The target was a bacterial transcriptional regulator.

Target sequence: MERLYLVLQSQITELFEAGKVKEVTIERVSLKKWYPVFQIDDEQLGQIACSIRVNKEHELRTWADLRLLAEFLKDKCGVEECRLNLQSTEDSE

Starting minibinder sequence: NNYEEFDEDEGMSALLYIALQDLPFKTSEDLVYTMELIRKVKSKKRKIKYINRMIKYYEGRDDNAVRELKEFLKEVQQ

Predicted starting complex, target first:
Amino acid sequence: MERLYLVLQSQITELFEAGKVKEVTIERVSLKKWYPVFQIDDEQLGQIACSIRVNKEHELRTWADLRLLAEFLKDKCGVEECRLNLQSTEDSE
Amino acid sequence: NNYEEFDEDEGMSALLYIALQDLPFKTSEDLVYTMELIRKVKSKKRKIKYINRMIKYYEGRDDNAVRELKEFLKEVQQ
């Protein structure tokens, strides 16, 4: 099972600036519950999947409004393009 | 104030933060790489915190790693 590392938004921006983010996908947990997955490629640590955590709790940050998530990705993370996976993770598998 | 977007790890590089979440590393090269990431940390206090976390993990598992980390700790504490 692939591990998803939860990092701060500023750390995602850093990874983008370093050219290490290779793909961004918006995943759907359920209706109105979305989160971004950033695929990182590091020469030493290999391929790493990251998402954004909520404050100090190390809890996955999710968005109910897809438009707001897209604006967040563009304005705060520097994302220029991403894939959108409409299949719910709770309903798939 | 509101600190939902911030915590004490704000100054930590993304790769170091990831590396410290998923110990153990598989090779001696990963250990050296992580030590180099720690060298870039601005805060001496935070460097010591991260090195001690690694020492605690490797105790009883890899004596060579512990020795290298303790030498690194002495270097940082100067």
């Amino acid at each position: 099972m692939e591990r998803l590392y939860l990092v701060l938004q500023s750390q995602i921006t850093e990874l983008f600036e370093a050219g290490k983010v290779k793909e961004v996908t918006i995943e759907r947990v359920s209706l109105k519950k979305w989160y971004p997955v950033f695929q990182i490629d590091d020469e030493q640590l290999g391929q790493i999947a990251c998402s954004i955590r909520v404050n100090k709790e190390h809890e996955l940050r999710t968005w109910a409004d897809l438009r707001l998530l897209a604006e967040f990705l563009k304005d705060k993370c520097g994302v220029e393009e991403c894939r959108l996976n409409l299949q719910s993770t709770e309903d798939s598998e | 104030n509101n600190y939902e977007e911030f915590d004490e790890d704000e100054g930590m590089s993304a790769l170091l933060y990831i590396a410290l979440q998923d110990l153990p590393f598989k090779t001696s090269e990963d250990l050296v790489y992580t030590m180099e990431l720690i060298r870039k940390v601005k805060s001496k206090k935070r460097k010591i915190k991260y090195i001690n976390r690694m020492i605690k993990y490797y105790e009883g598992r890899d004596d060579n790693a512990v020795r290298e980390l303790k030498e690194f700790l002495k270097e940082v504490q100067q």

Nothing here was measured in a lab: every structure and every effect on binding is a computed prediction.

## Variant 1: E4→H

The binder's E4, a loop residue with no lasting target contact, became histidine. Predicted binding held level, so the starting sequence remained the working design. H4 only grazed target H58, probably too lightly to matter.

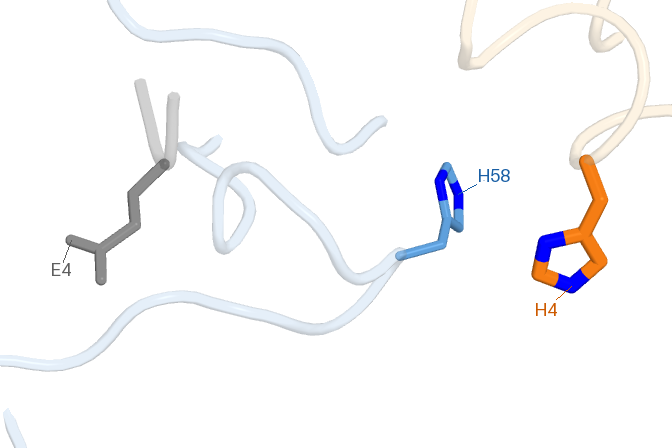
E4→H near target H58, with the old side chain in gray, the new one in orange and target residues in blue. Here and below, any dashes link polar atoms that lie close in one sampled model; the text follows the consensus of the predictions, so the two can differ.

## Variant 2: A14→V

In the binder's first helix, A14 rested against target Q11 and L15 and made a backbone hydrogen bond to target E14. A14→V scored below the working design. The complex could not be modelled with confidence, but branched valine may have needed more room than alanine's methyl group.

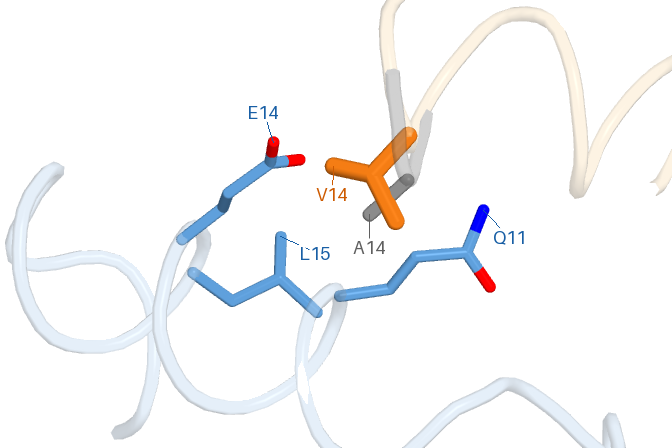
A14→V with target Q11, E14 and L15.

## Variant 3: A14→I

A14→I put isoleucine in the same spot against target Q11 and L15. Computed binding went down. Again no reliable pose emerged, consistent with a space too tight for extra hydrophobic bulk.

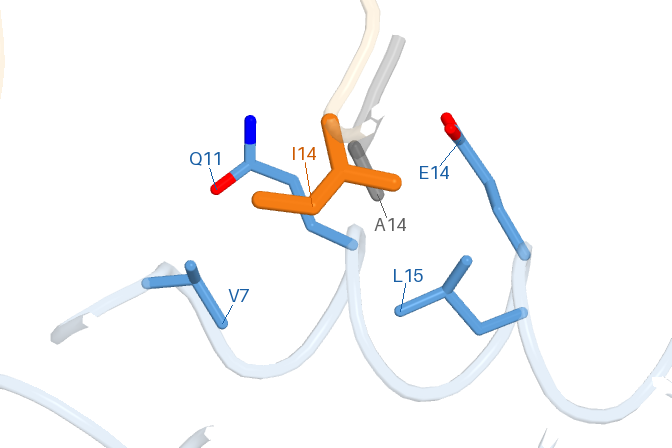
A14→I with target V7, Q11, E14 and L15.

## Variant 4: E29→Q

E29→Q removed a negative charge from the binder's second helix, where E29 just brushed target Q44. The variant scored about even and was set aside. Glutamine made the same faint contact, suggesting that charge mattered little here.

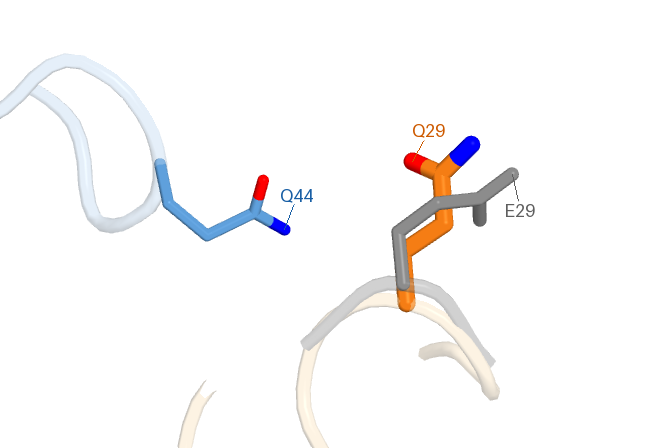
E29→Q beside target Q44.

## Variant 5: D22→M

D22→M replaced a first-helix aspartate that formed a salt bridge with target R3 and both touched and hydrogen-bonded to target Y5. Predicted binding was far stronger, and this became the working design.

M22 nestled against target Y5, L45 and I48. Elsewhere, binder Q21 gained a hydrogen bond to the backbone of target L6, and binder D30 met target L45. A flexible, nonpolar side chain probably suited this hydrophobic patch better than a charged group, which is costly to pull out of water even when it finds a partner.

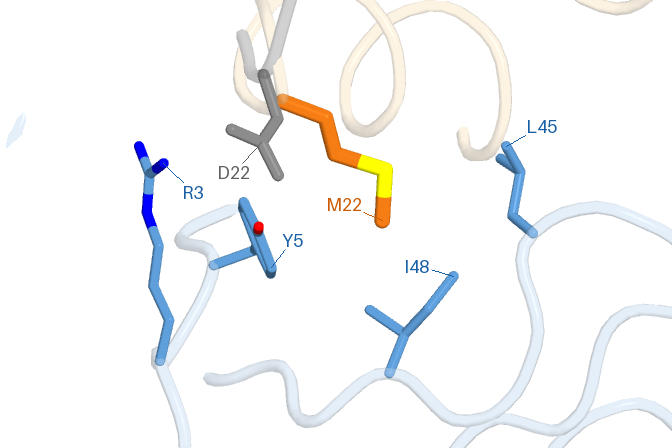
D22→M with target R3, Y5, L45 and I48.

## Variant 6: Y33→N

On the binder's second helix, Y33 hydrogen-bonded to target D42 and lay across the target loop at D42, Q44 and L45. Y33→N was predicted to diminish binding. Asparagine made only a hydrogen bond to the backbone of target Q44. Binder L15 and A19 picked up target L45, but binder M22 and D30 lost it, and D30 also lost its bond to Q44. The ring seemed to help position its neighbors as well as cover the loop.

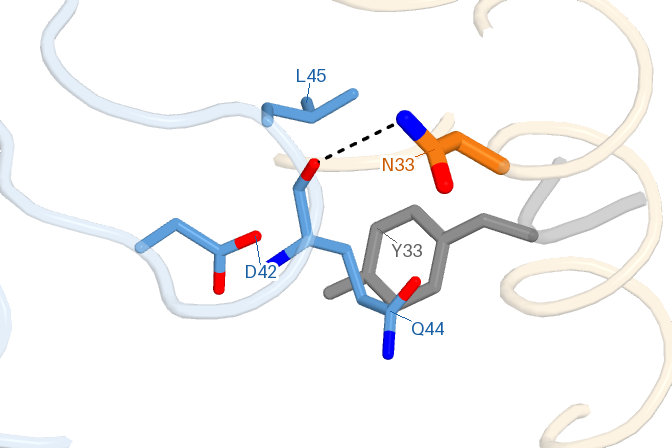
Y33→N with target D42, Q44 and L45.

## Variant 7: D30→Q

D30→Q lengthened and neutralized a second-helix residue that hydrogen-bonded to target Q44 and touched target L45. Computed binding hardly moved, and the edit was not kept. Q30 bonded to the backbone of Q44, while binder A19 gained target L45 and binder M22 lost target I48. These exchanges may have cancelled out.

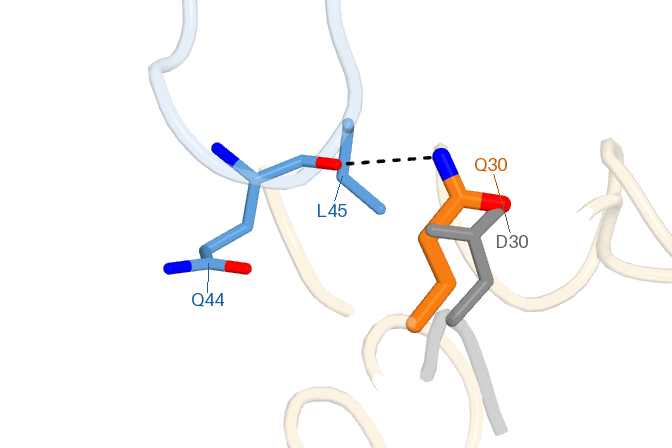
D30→Q with target Q44 and L45.

## Variant 8: F25→L

The binder's F25, a loop residue with no persistent target contact, became leucine. This variant scored above the working design and replaced it. L25 made no persistent contact either, so the contacts do not explain the gain.

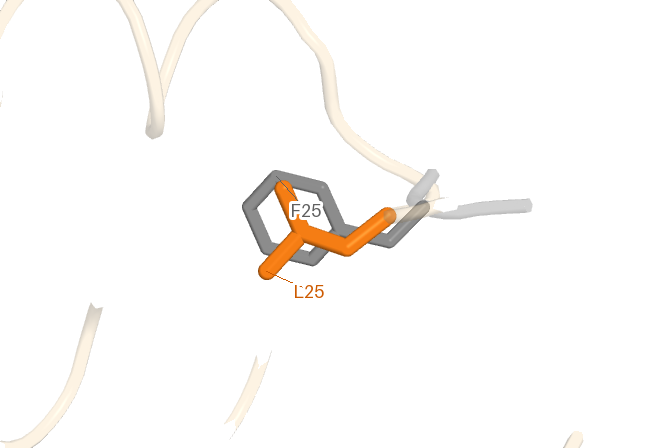
F25→L, with no target residue close enough to draw.

## Variant 9: A14→S

A14→S added a hydroxyl to the alanine facing target Q11 and L15. Computed binding fell sharply. Yet serine kept alanine's contacts and added hydrogen bonds to target E14 and the backbone of Q11, although binder M22 lost target L45. Burying a polar group in a snug space may have cost more than the new bonds repaid.

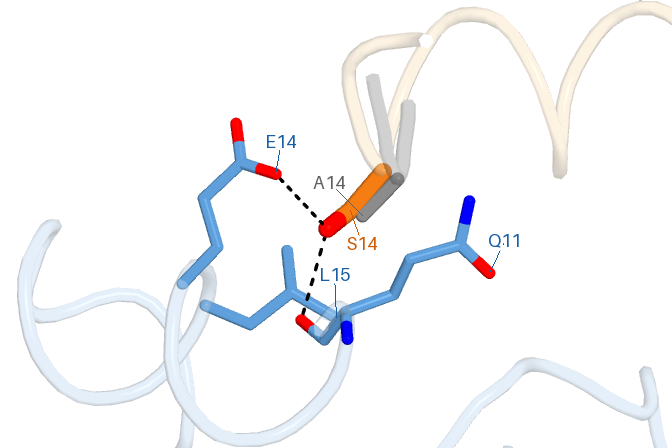
A14→S with target Q11, E14 and L15.

## Variant 10: Y33→R

Y33→R exchanged the ring covering target D42, Q44 and L45 for a long, positive side chain. The variant scored far below the working design. R33 touched Q44 and hydrogen-bonded to its backbone but formed no salt bridge with D42, and binder D30 lost its hold on Q44 and L45. A flexible chain apparently could not replace tyrosine's broad face.

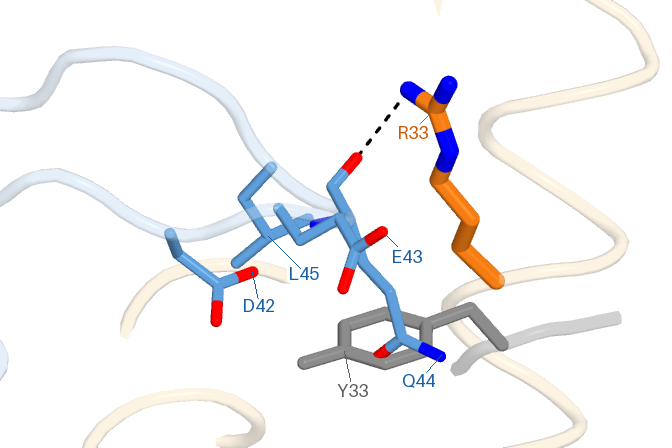
Y33→R with target D42, E43, Q44 and L45.

## Variant 11: E8→V

E8→V changed a binder loop glutamate that had no regular partner on the target. The edit was predicted to boost binding, and it joined D22→M and F25→L in the working design. V8 settled against target L8, likely adding a small hydrophobic anchor.

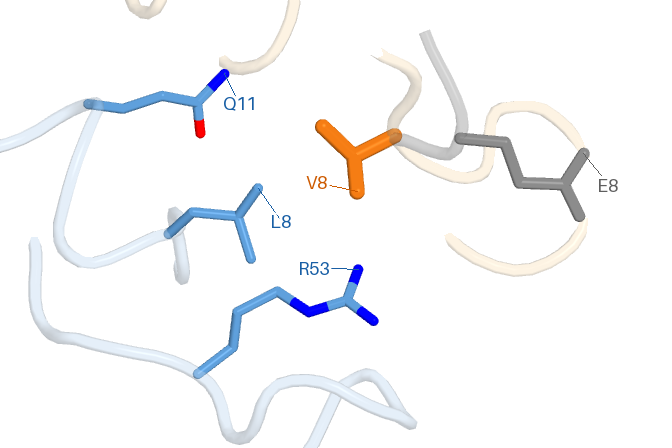
E8→V with target L8, Q11 and R53.

## Variant 12: A14→Y

A14→Y placed an aromatic ring where alanine met target Q11 and L15. Predicted binding was much weaker. No trustworthy arrangement of the complex came out, and crowding was the likeliest cause.

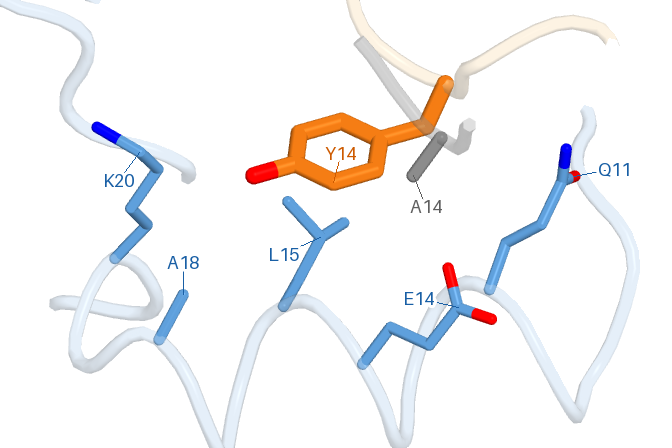
A14→Y with target Q11, E14, L15, A18 and K20.

## Variant 13: V8→H

V8→H replaced the binder valine leaning on target L8. Predicted binding was essentially unchanged, so valine stayed. Histidine preserved that contact and added a hydrogen bond to target Q11. Reaching L8 seemed to be what counted, with little to gain from the extra bond.

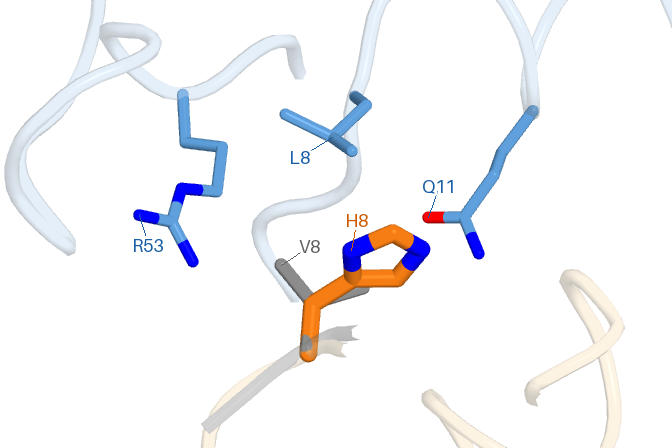
V8→H with target L8, Q11 and R53.

## Variant 14: I18→M

In the binder's first helix, I18 pressed against target strand residues Y5, V7, I48 and C50. With I18→M, computed binding went down. Methionine kept V7 and I48 and reached target L15, but gave up Y5 and C50, while binder Q21 lost a hydrogen bond to target H58. Both side chains are hydrophobic, so isoleucine's compact, branched shape probably made the difference.

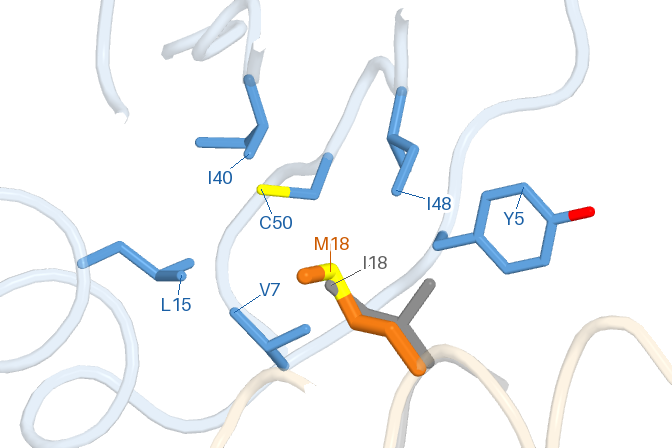
I18→M with target Y5, V7, L15, I40, I48 and C50.

## Variant 15: A14→K

A14→K introduced lysine at the alanine beside target Q11, E14 and L15. It scored far below the working design. The binder's placement was uncertain, but any attraction to E14 was presumably outweighed by the difficulty of fitting a long, charged chain there.

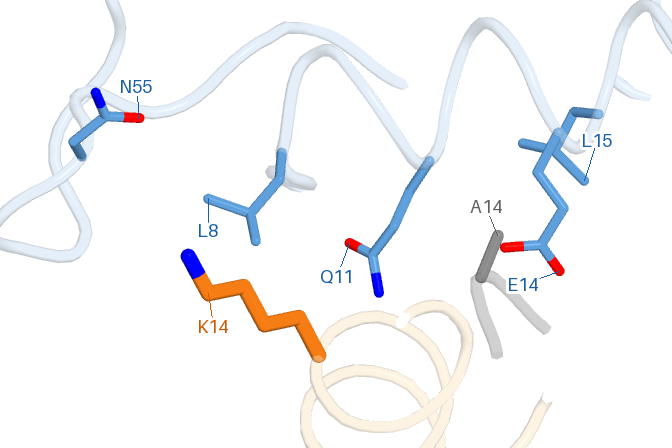
A14→K with target L8, Q11, E14, L15 and N55.

## Variant 16: M22→G

M22→G removed the side chain lying against target Y5, L45 and I48. Computed binding dropped steeply. The model gave no dependable pose. Glycine likely left the hydrophobic patch uncovered, and its flexibility may also have loosened the helix.

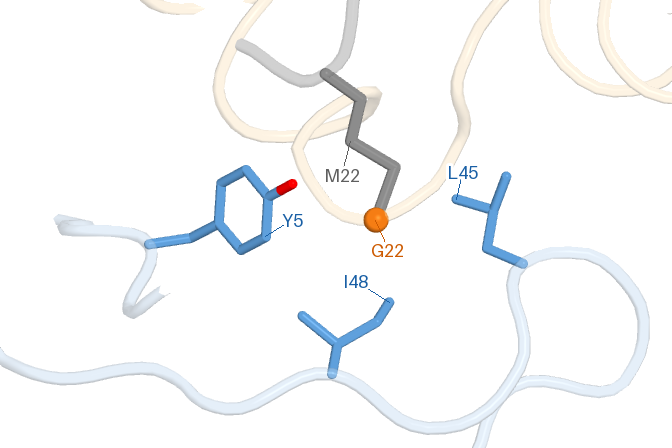
M22→G with target Y5, L45 and I48.

## Variant 17: Y17→D

The binder's Y17, in the first helix, touched target V7 and hydrogen-bonded to target R53 and H58. Y17→D was predicted to diminish binding greatly. Aspartate formed a salt bridge with R53 and touched and hydrogen-bonded to target Q11, but reached neither V7 nor H58. Binder Q21 lost its bond to H58 too. As at position 22, a salt bridge appeared to be a poor substitute for a larger side chain covering nonpolar surface.

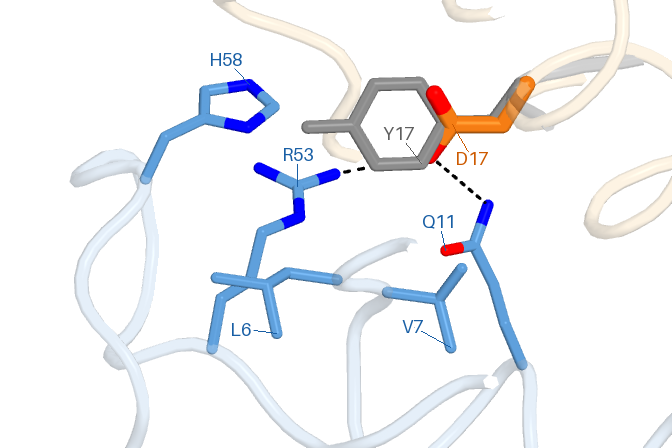
Y17→D with target L6, V7, Q11, R53 and H58.

## Variant 18: L15→K

L15→K put a positive charge in the binder's first helix, where leucine sat against the target's L15, K20 and D42. Predicted binding was far weaker. Lysine made salt bridges with target D42 and E43 but came close to the positive K20, and binder I18 lost target Y5. Repulsion and lost hydrophobic contact probably outweighed the new charge pairs.

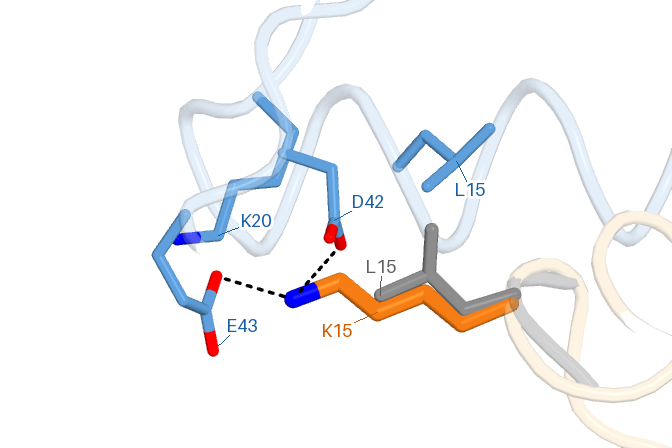
Binder L15→K with target L15, K20, D42 and E43.

## Variant 19: Y33→K

Y33→K substituted lysine for the tyrosine spanning target D42, Q44 and L45. Computed binding went down by a wide margin. Like arginine, lysine engaged only Q44, touching it and bonding to its backbone. Binder D30 lost Q44 and L45, although binder L15 and A19 reached L45. All three replacements for Y33 pointed to the value of the ring, with the long, positive ones faring worst.

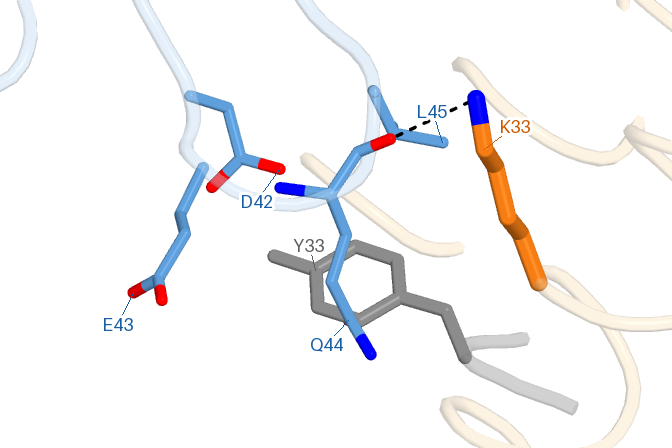
Y33→K with target D42, E43, Q44 and L45.

## The final design

The best design overall was variant 11, carrying E8→V/D22→M/F25→L. It scored far above the start, and its interface was predicted with confidence.

Final sequence: NNYEEFDVDEGMSALLYIALQMLPLKTSEDLVYTMELIRKVKSKKRKIKYINRMIKYYEGRDDNAVRELKEFLKEVQQ

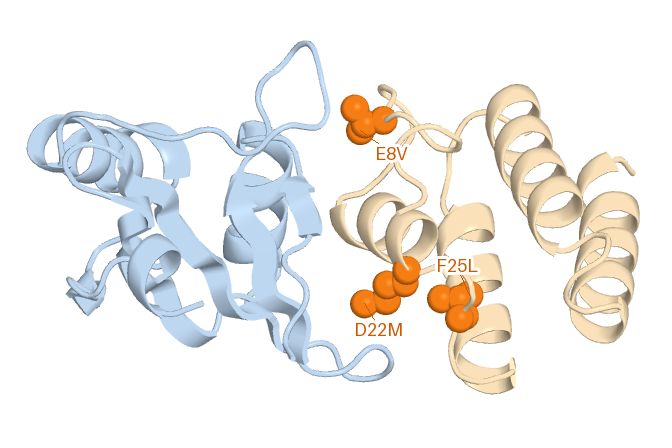
The final complex, with the target in pale blue, the binder in pale orange and the side chains of E8→V/D22→M/F25→L as orange spheres.

## What this target wants

The predictions favored a binder helix with a closely fitted, largely nonpolar face. That meant leucine at binder position 15, branched isoleucine at 18 against the target's strands, and methionine at 22 over target Y5, L45 and I48. At binder position 14, small, nonpolar alanine outscored every alternative tried.

Around that core, the predictions favored tyrosines at binder positions 17 and 33, combining surface coverage with hydrogen bonds: Y17 by target V7, R53 and H58, and Y33 on the target's D42–L45 loop. In the binder's loops, either valine or histidine at 8 could reach target L8, and leucine was preferred to phenylalanine at 25 for reasons that stayed unclear. The edits at binder positions 4, 29 and 30 made little difference.

The changes to avoid, by these predictions, were added bulk or polarity at binder position 14, lysine beside target K20, a less fitting shape at 18, loss of the hydrophobic side chain at 22, and trading either tyrosine for a small polar or charged residue, even when it offered a new hydrogen bond or salt bridge.